Substitutions in a Minibinder Against a CBS Domain-Containing Protein

The target was a CBS domain-containing protein from Actinomycetes.

Target sequence: MRAEDFAEDFPAVTIDSDALDAARTLAEHRLPGLLVTDAAGKPYAVLPASQVVRFIVPRYVQDDPSLAGVLNESMADRCAEKLRGKKVRDVLPDHLIDVPPVNADDTIIEVAATMARLRSPLLAVVDGGRLLGVITASRLLDAALQS

Starting binder sequence: GAAEERRRDQPRLLRLIAQFFVASQRLDAARRAGDPDAAEWFDRLYLDLVIQILQLFIKGIDARDQ

Modelled complex:
Amino acid sequence: MRAEDFAEDFPAVTIDSDALDAARTLAEHRLPGLLVTDAAGKPYAVLPASQVVRFIVPRYVQDDPSLAGVLNESMADRCAEKLRGKKVRDVLPDHLIDVPPVNADDTIIEVAATMARLRSPLLAVVDGGRLLGVITASRLLDAALQS
Amino acid sequence: GAAEERRRDQPRLLRLIAQFFVASQRLDAARRAGDPDAAEWFDRLYLDLVIQILQLFIKGIDARDQ
């Protein structure tokens, strides 16, 4: 059994995708995050839904939550407008959240070893560097139990 | 209309933003204390708040674009 046989679709955007559209996808589908690829389709990072909120909300409120009370309705409306004209690359955190890759032709045992070694609940399945999908720990466990 | 919908949604959005920051601080505190059960619980609460905030932001933007 190979990684490509267990790869699942996962919502993805590129670093050049429109940030407001990415936020719509997160909200509409209630996603914890999006997988981000570079222009060539290589896995690049994760965009967490919380990072989009942190981008919108002023930093001083994040540093001292007691200051949340100074936000008024007009400021809240203007916060959401910060996403207009931005790309996903502009919203990503300074310290990128990695999604470790595995090759499409890796065995399930090799995939499990990689997941355990890196302590990652999610791996990107690539073929020729291009993203095919992802494997979760639960998917991997289900595959092992069925074989 | 749009003004009435905005008036209803805005107090909820501000409450959610305040709750988001409290949850973020509690998640950080649970992680610093090395308490994985508390960290997992606050992480779930945190995500739920994030999704609701994004949904209200997007709803407001879409209403203005109509």
């Amino acid at each position: 059994m190979r990684a490509e046989d267990f790869a699942e679709d996962f919502p993805a955007v590129t670093i050049d995708s429109d940030a407001l559209d990415a936020a719509r996808t997160l909200a509409e589908h209630r996603l914890p995050g999006l997988l981000v690829t570079d222009a060539a389709g290589k896995p690049y990072a994760v965009l967490p839904a919380s990072q989009v909120v942190r981008f919108i909300v002023p930093r001083y409120v994040q540093d001292d939550p007691s200051l949340a009370g100074v936000l008024n309705e007009s400021m809240a409306d203007r916060c959401a407008e910060k996403l207009r004209g931005k790309k996903v690359r502009d919203v990503l955190p300074d310290h990128l959240i990695d999604v470790p890759p595995v090759n499409a032709d890796d065995t399930i045992i090799e995939v499990a070893a990689t997941m355990a070694r890196l302590r990652s609940p999610l791996l990107a399945v690539v073929d020729g560097g291009r993203l095919l999908g992802v494997i979760t720990a639960s998917r991997l466990l289900d595959a092992a139990l069925q074989s | 209309g749009a003004a009435e919908e905005r008036r209803r949604d805005q107090p909820r959005l501000l409450r959610l933003i305040a709750q988001f920051f409290v949850a973020s601080q509690r998640l950080d505190a649970a992680r610093r204390a090395g308490d994985p059960d508390a960290a997992e619980w606050f992480d779930r609460l945190y995500l739920d708040l994030v999704i609701q905030i994004l949904q209200l932001f997007i709803k407001g933007i879409d209403a203005r674009d109509q």

All structures and outcomes described here are computed predictions, untested by experiment.

The first mutant, I17F/I51R, ranked lower than the starting design, which remained the current lead. In the binder's first helix, I17 had only grazed target L71, whereas F17 packed against target V57 and L71. In the second helix, R51 lay against target R30 as isoleucine had, but binder L47 lost its contact with target P32, and binder Q55 its hydrogen bond to target A27. Placing two positive charges together may have outweighed the added packing.

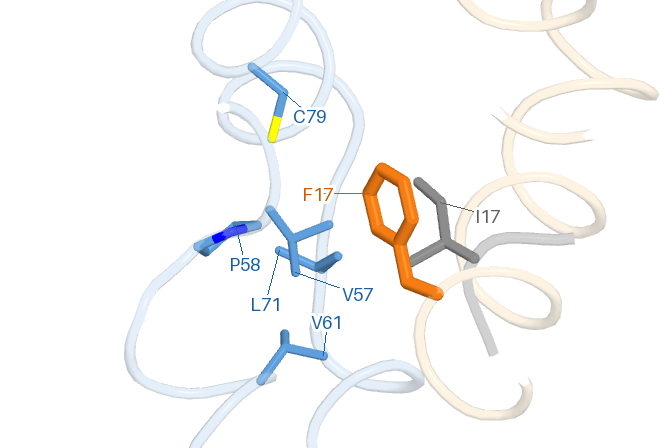
I17F is shown near target V57 and L71, with the old side chain gray, the new one orange and target residues blue. Dashes in these pictures mark polar contacts in a single prediction; the text follows the consensus of the predictions, so the two can differ.

Predicted affinity fell with L47A/L54A. In the second helix, L47 had rested on target P32, and L54 had sat among target L26, A49, V52 and V53. The mutant could not be placed reliably on the target, so its contacts were unknown. Shortening both leucines presumably removed useful hydrophobic surface.

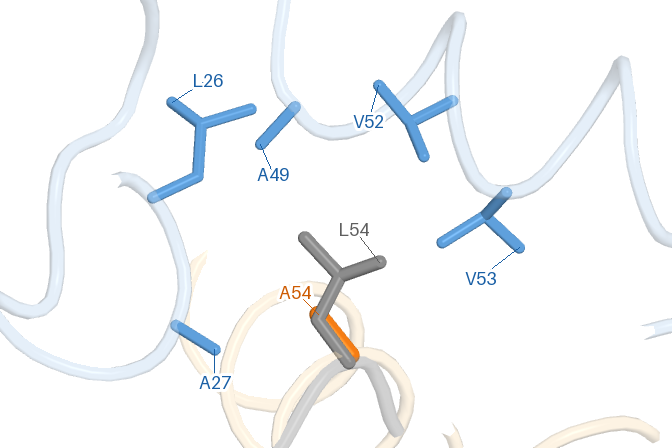
L54A is shown among target L26, A27, A49, V52 and V53.

Q10F ranked far higher and became the current lead. This first-helix glutamine had touched target E73 and hydrogen-bonded to target D77. Phenylalanine gave up that bond and lay against target N72 and E73. Farther along the helix, binder F21 traded target V61 for V53, binder V22 reached target P65, and binder Q25 bonded to the backbone of target Q62, although binder Y46 lost its contacts. A broad ring can pack well even on polar residues, and here it may have helped seat the whole helix.

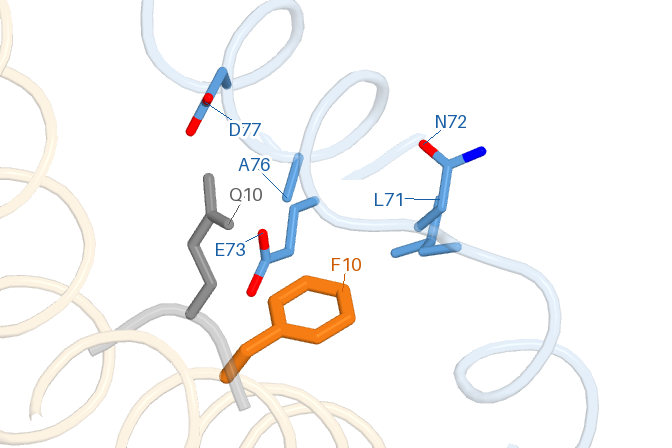
Q10F is shown beside target N72, E73 and D77.

E40Q left the ranking essentially unchanged and was not kept. E40, in the second helix, had formed a salt bridge with target R54, while glutamine found no lasting partner. A salt bridge appeared between binder D48 and target R30, so either one pairing offset the other or the original contributed little.

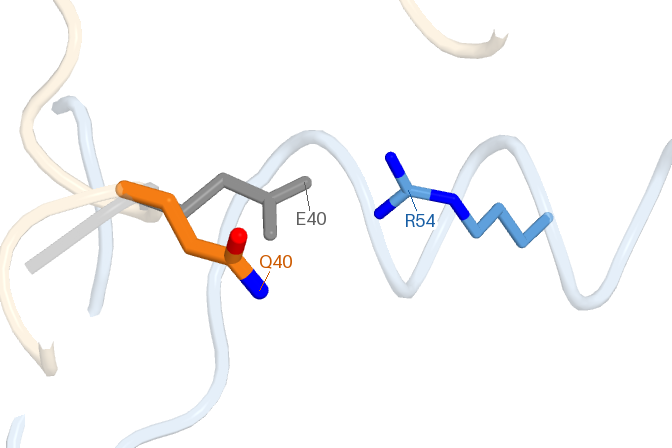
E40Q is shown with target R54.

The mutant R6Q/L47F was predicted to bind worse than the current lead. Early in the first helix, R6 had formed salt bridges with target E73 and D77 and bonded to the E73 backbone; glutamine merely brushed E73. F47 kept target P32 and added target R30 and L31. Losing the charge pairing was a plausible cost, though the larger ring at position 47 may have contributed too.

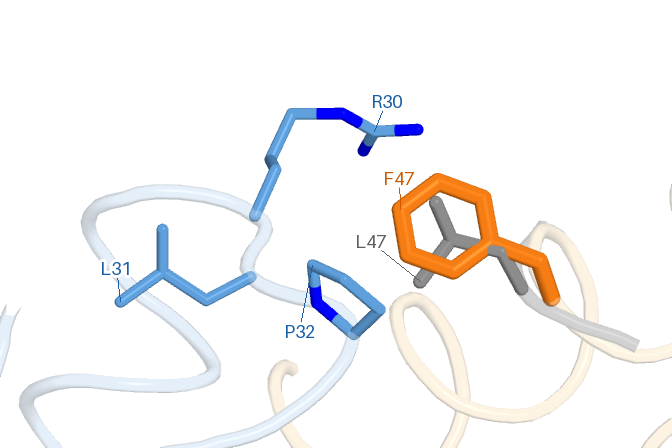
L47F is shown beside target R30, L31 and P32.

With Q55E/D62W, predicted affinity fell sharply. In the second helix, Q55 had packed against target A27 and hydrogen-bonded to its backbone. Glutamate, which lacks the amide donor, paired with target R30 instead. D62 had formed a salt bridge with target R24, whereas tryptophan made no persistent contact. The new charge pair apparently could not replace what the two positions gave up.

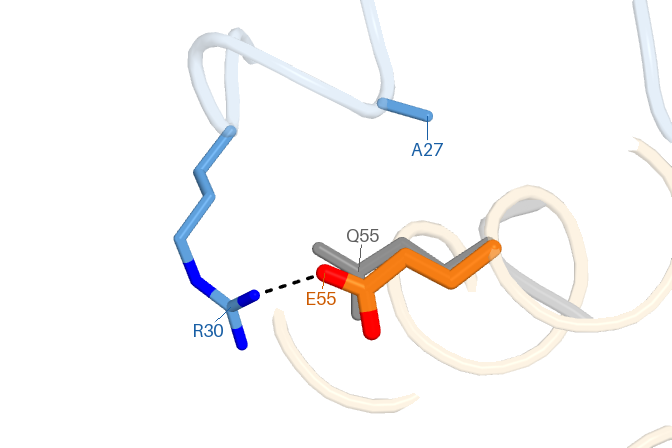
Q55E is shown with target A27 and R30.

Q25M/L54S ranked lower. M25 stayed against target P65 but could not reproduce the glutamine's hydrogen bonds to the backbone of target Q62 and D63. S54 only skimmed the surface where leucine had engaged target A49, V52 and V53. A small polar group is poorly suited to such a hydrophobic patch, making it the likelier cause, although neither substitution was tested alone.

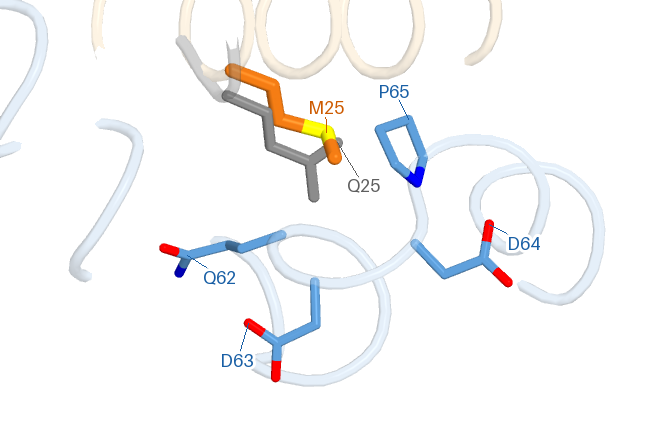
Q25M is shown near target Q62, D63 and P65.

The single substitution L47W lowered predicted affinity. Tryptophan retained the leucine's contact with target P32 and also reached target L31, while binder F42 lost touch with target L122. The bulky ring may have disturbed the neighboring fit. As with the earlier phenylalanine here, covering more of this target loop did not yield a higher rank.

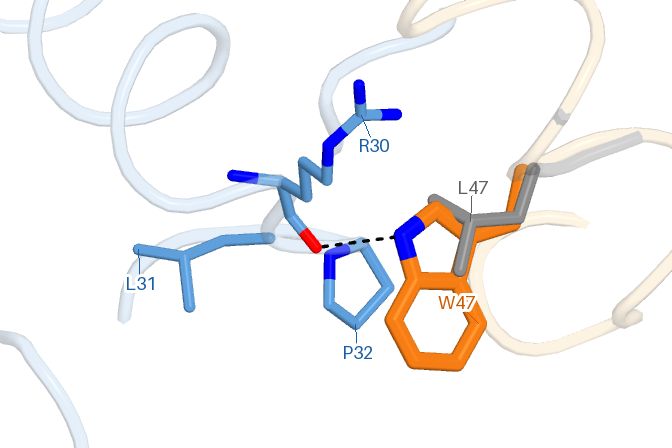
L47W is shown beside target R30, L31 and P32.

Next, I51V/Q55W was predicted to bind worse. Valine preserved the packing on target R30 and added target A27. W55, however, made only glancing contact with A27 and lacked the glutamine's bond to its backbone. That loss seemed the more probable explanation, since the substitution at position 51 was conservative.

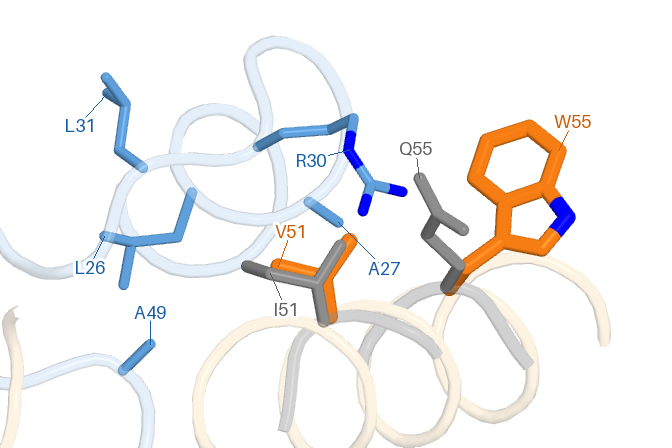
I51V/Q55W is shown with target A27, R30 and L31.

Q55I/I61E ranked far below the current lead. I55 still touched target A27, but its side chain could not form a hydrogen bond. Late in the second helix, I61 had packed against target L20 and A80. Glutamate kept A80, left L20, and gained a backbone hydrogen bond with target E81 and a salt bridge with target R84. These polar gains may have been too small to repay both the lost bond and the cost of putting a charge at a hydrophobic site.

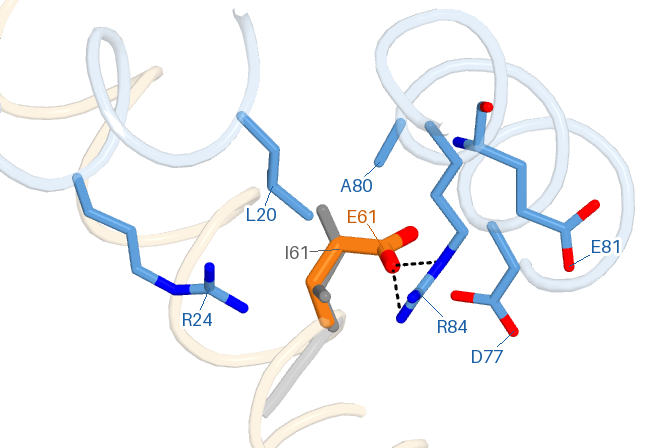
I61E is shown among target L20, A80, E81 and R84.

P36I/L54F brought a large fall in predicted affinity. Near the start of the second helix, P36 had scarcely met target R119, and isoleucine had no stable contact. F54 kept the leucine's partners, target A49, V52 and V53, and added target L26 and A27, while contacts elsewhere shifted. The ring may have been too large for the site, but an effect of isoleucine at position 36 could not be excluded.

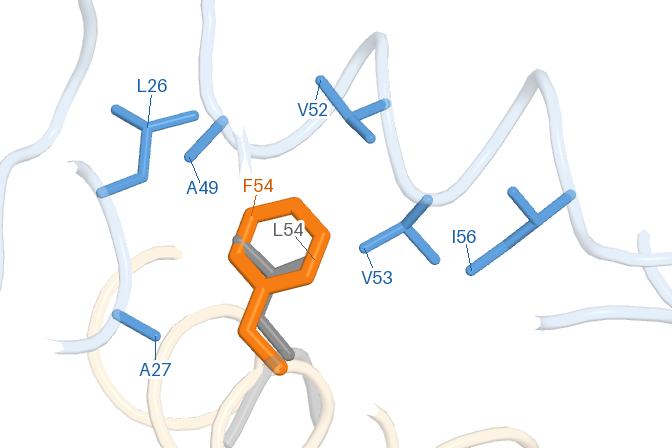
L54F is shown among target L26, A27, A49, V52 and V53.

The mutant F20I/A38G ranked lower. F20 had spread from the first helix across target S50, V53 and R54, whereas isoleucine hardly reached V53, and binder S24 lost its hydrogen bond to target R54. Position 38 had no regular contact in either form. Loss of the aromatic surface was the most direct explanation, though glycine may also have loosened the second helix.

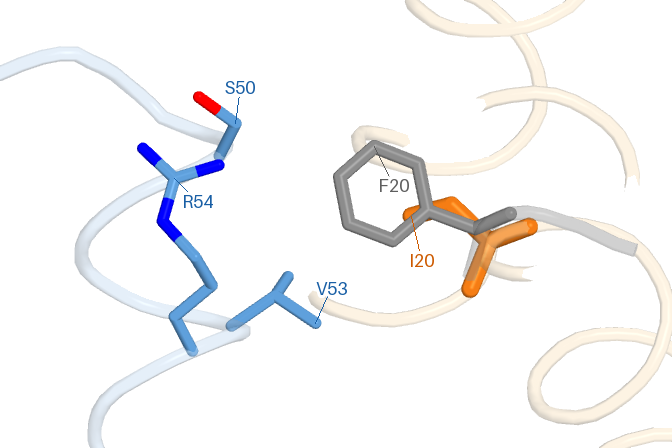
F20I is shown beside target S50, V53 and R54.

L54M/F57W was predicted to bind far worse. Methionine held target A49 and V52 but exchanged target V53 for A23 and L26. One turn along the helix, W57 kept the phenylalanine's contacts with target I56, V57 and A80 and picked up V53. This packing did not explain so large a drop. Elsewhere, binder R6 lost its salt bridge to target E73, perhaps a sign that the new shapes altered how the binder sat.

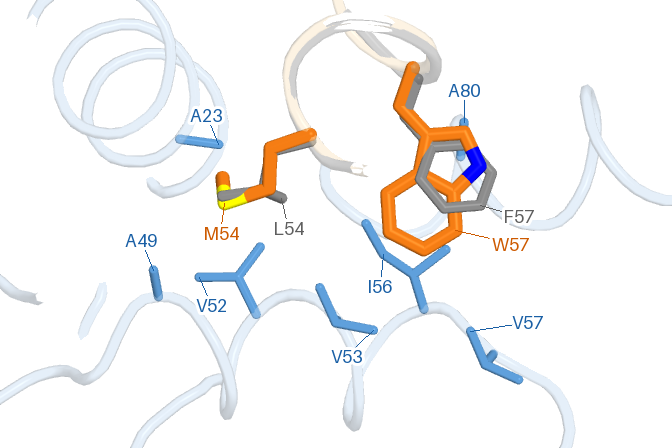
L54M/F57W is shown with target A23, A49, V53, I56 and A80.

Predicted affinity also fell with F57Y alone. Tyrosine stayed on target I56 and A80, left target V57, reached target C79 and L83, and hydrogen-bonded to the backbone of C79 and A80. Binder R6 meanwhile lost its salt bridge to target D77. Burying a hydroxyl in these largely nonpolar surroundings may have cost more than the new bonds returned.

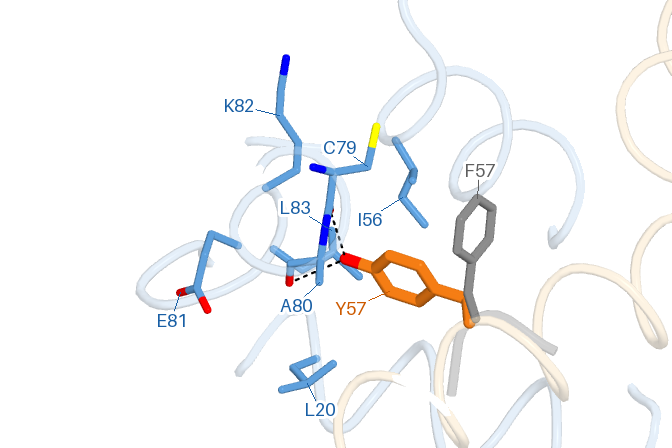
F57Y is shown near target I56, C79, A80 and L83.

I53W/I61D ranked far lower. Both isoleucines had supplied hydrophobic packing from the second helix, I53 against target V53 and I61 against target L20 and A80. No dependable bound arrangement emerged for the mutant. Crowding by tryptophan and a misplaced charge on aspartate were both possible causes, the latter consistent with the mutant containing I61E.

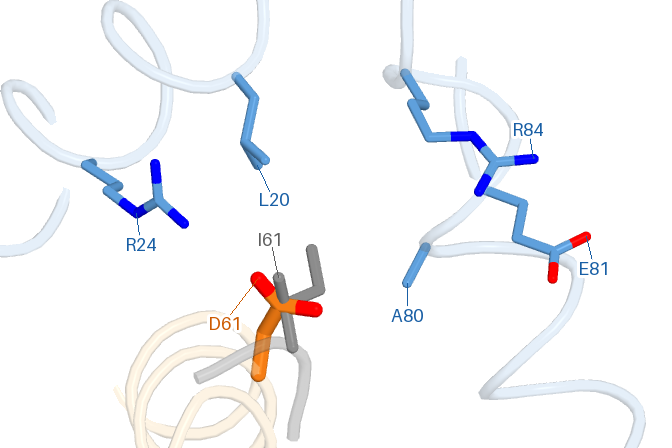
I61D is shown among target L20, R24, A80 and R84.

With P36R/V50A, predicted affinity rose, and this mutant, which retained F10, became the current lead. R36 formed no steady contact in place of the proline's faint one with target R119. In the second helix, A50 touched target A49 and S50 just as valine had. Nearby, binder Y46 gained target S50, binder I51 gained target L31, and binder L54 gained target L26, although binder Q25 lost its backbone hydrogen bonds. The smaller alanine may have let the helix settle closer, but its effect was not separated from that of R36.

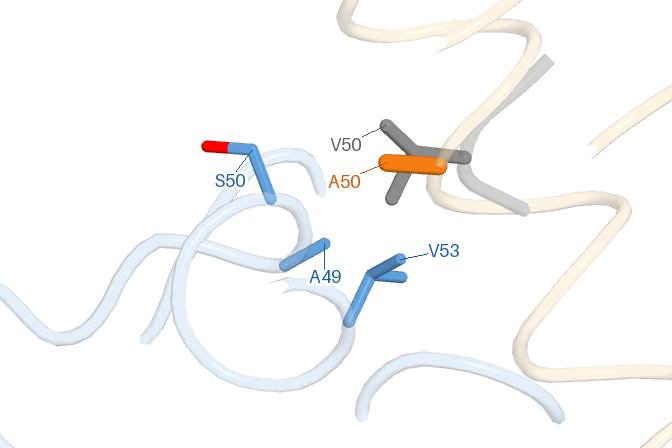
V50A is shown beside target A49, S50 and V53.

I51E/D62W was predicted to bind far worse than this new lead. I51 had packed against target R30 and L31; glutamate kept only R30 and formed no salt bridge with it. W62 again gave up the aspartate's pairing with target R24 without finding another partner. Both mutants containing D62W thus fell steeply, suggesting that the salt bridge mattered, though each carried a second substitution.

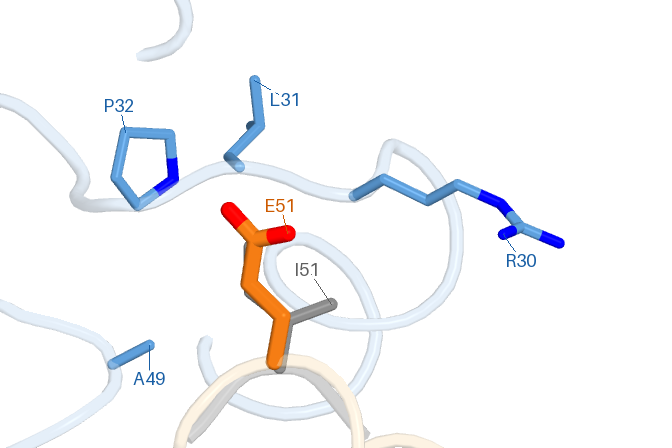
I51E is shown with target R30, L31 and P32.

Y46E/L47T ranked higher and became the current lead. In the second helix, E46 preserved the tyrosine's contact with target S50 and added a salt bridge to target R54. T47 rested on target P32 as leucine had, with less bulk, and binder F57 lost its contact with target V57. The new charge pair was a reasonable explanation for the gain, although threonine may have shared in it.

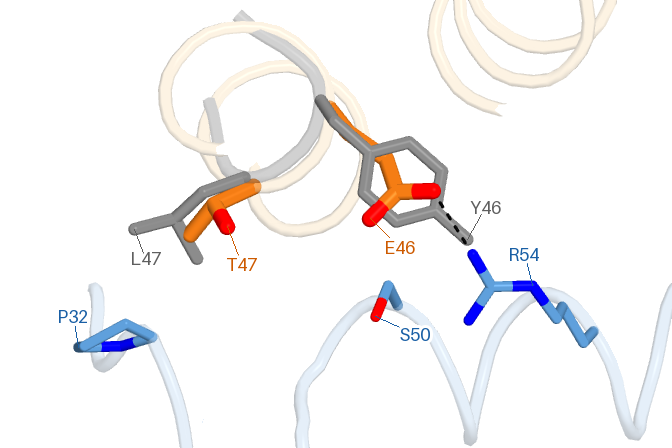
Y46E/L47T is shown beside target P32, S50 and R54.

The best design overall was therefore Q10F/P36R/Y46E/L47T/V50A. It ranked far higher than the starting design, and its interface was predicted with confidence.

Final binder sequence: GAAEERRRDFPRLLRLIAQFFVASQRLDAARRAGDRDAAEWFDRLETDLAIQILQLFIKGIDARDQ

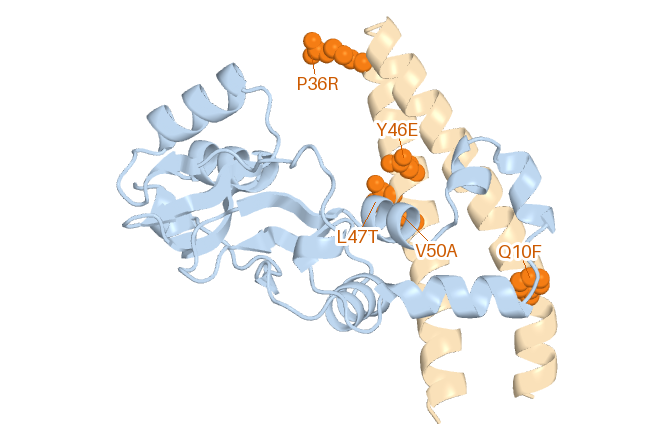
The final complex is shown with the target pale blue, the binder pale orange and the side chains that differ from the start as orange spheres.

Against this target, the predictions favored a hydrophobic center with closely matched side-chain sizes. On the binder's second helix, that meant leucine at 54 against target L26, A49, V52 and V53, phenylalanine at 57 against target I56 and A80, and isoleucines at 51, 53 and 61. Compact residues at 47 and 50 belonged to higher-ranking pairs. On the first helix, phenylalanine at 10, against target N72 and E73, gave the only gain traced to a single substitution, and an aromatic ring at 20 also appeared useful. Binder L14, F21 and I58 supplied further packing but were never varied.

Around this center, the favored designs matched the target's polar groups: binder R6 with target E73 and D77, binder E46 with target R54, binder D62 with target R24, and binder Q55 with the backbone of target A27. The predictions disfavored tryptophan at 47 and tyrosine at 57. On the less certain evidence of paired substitutions, they also argued against charges at 51 or 61, smaller or bulkier replacements for L54, tryptophan at 53 or 57, and removal of the polar partners at 6, 55 and 62. Throughout, a suitable shape and chemistry were better guides to predicted affinity than added contacts alone.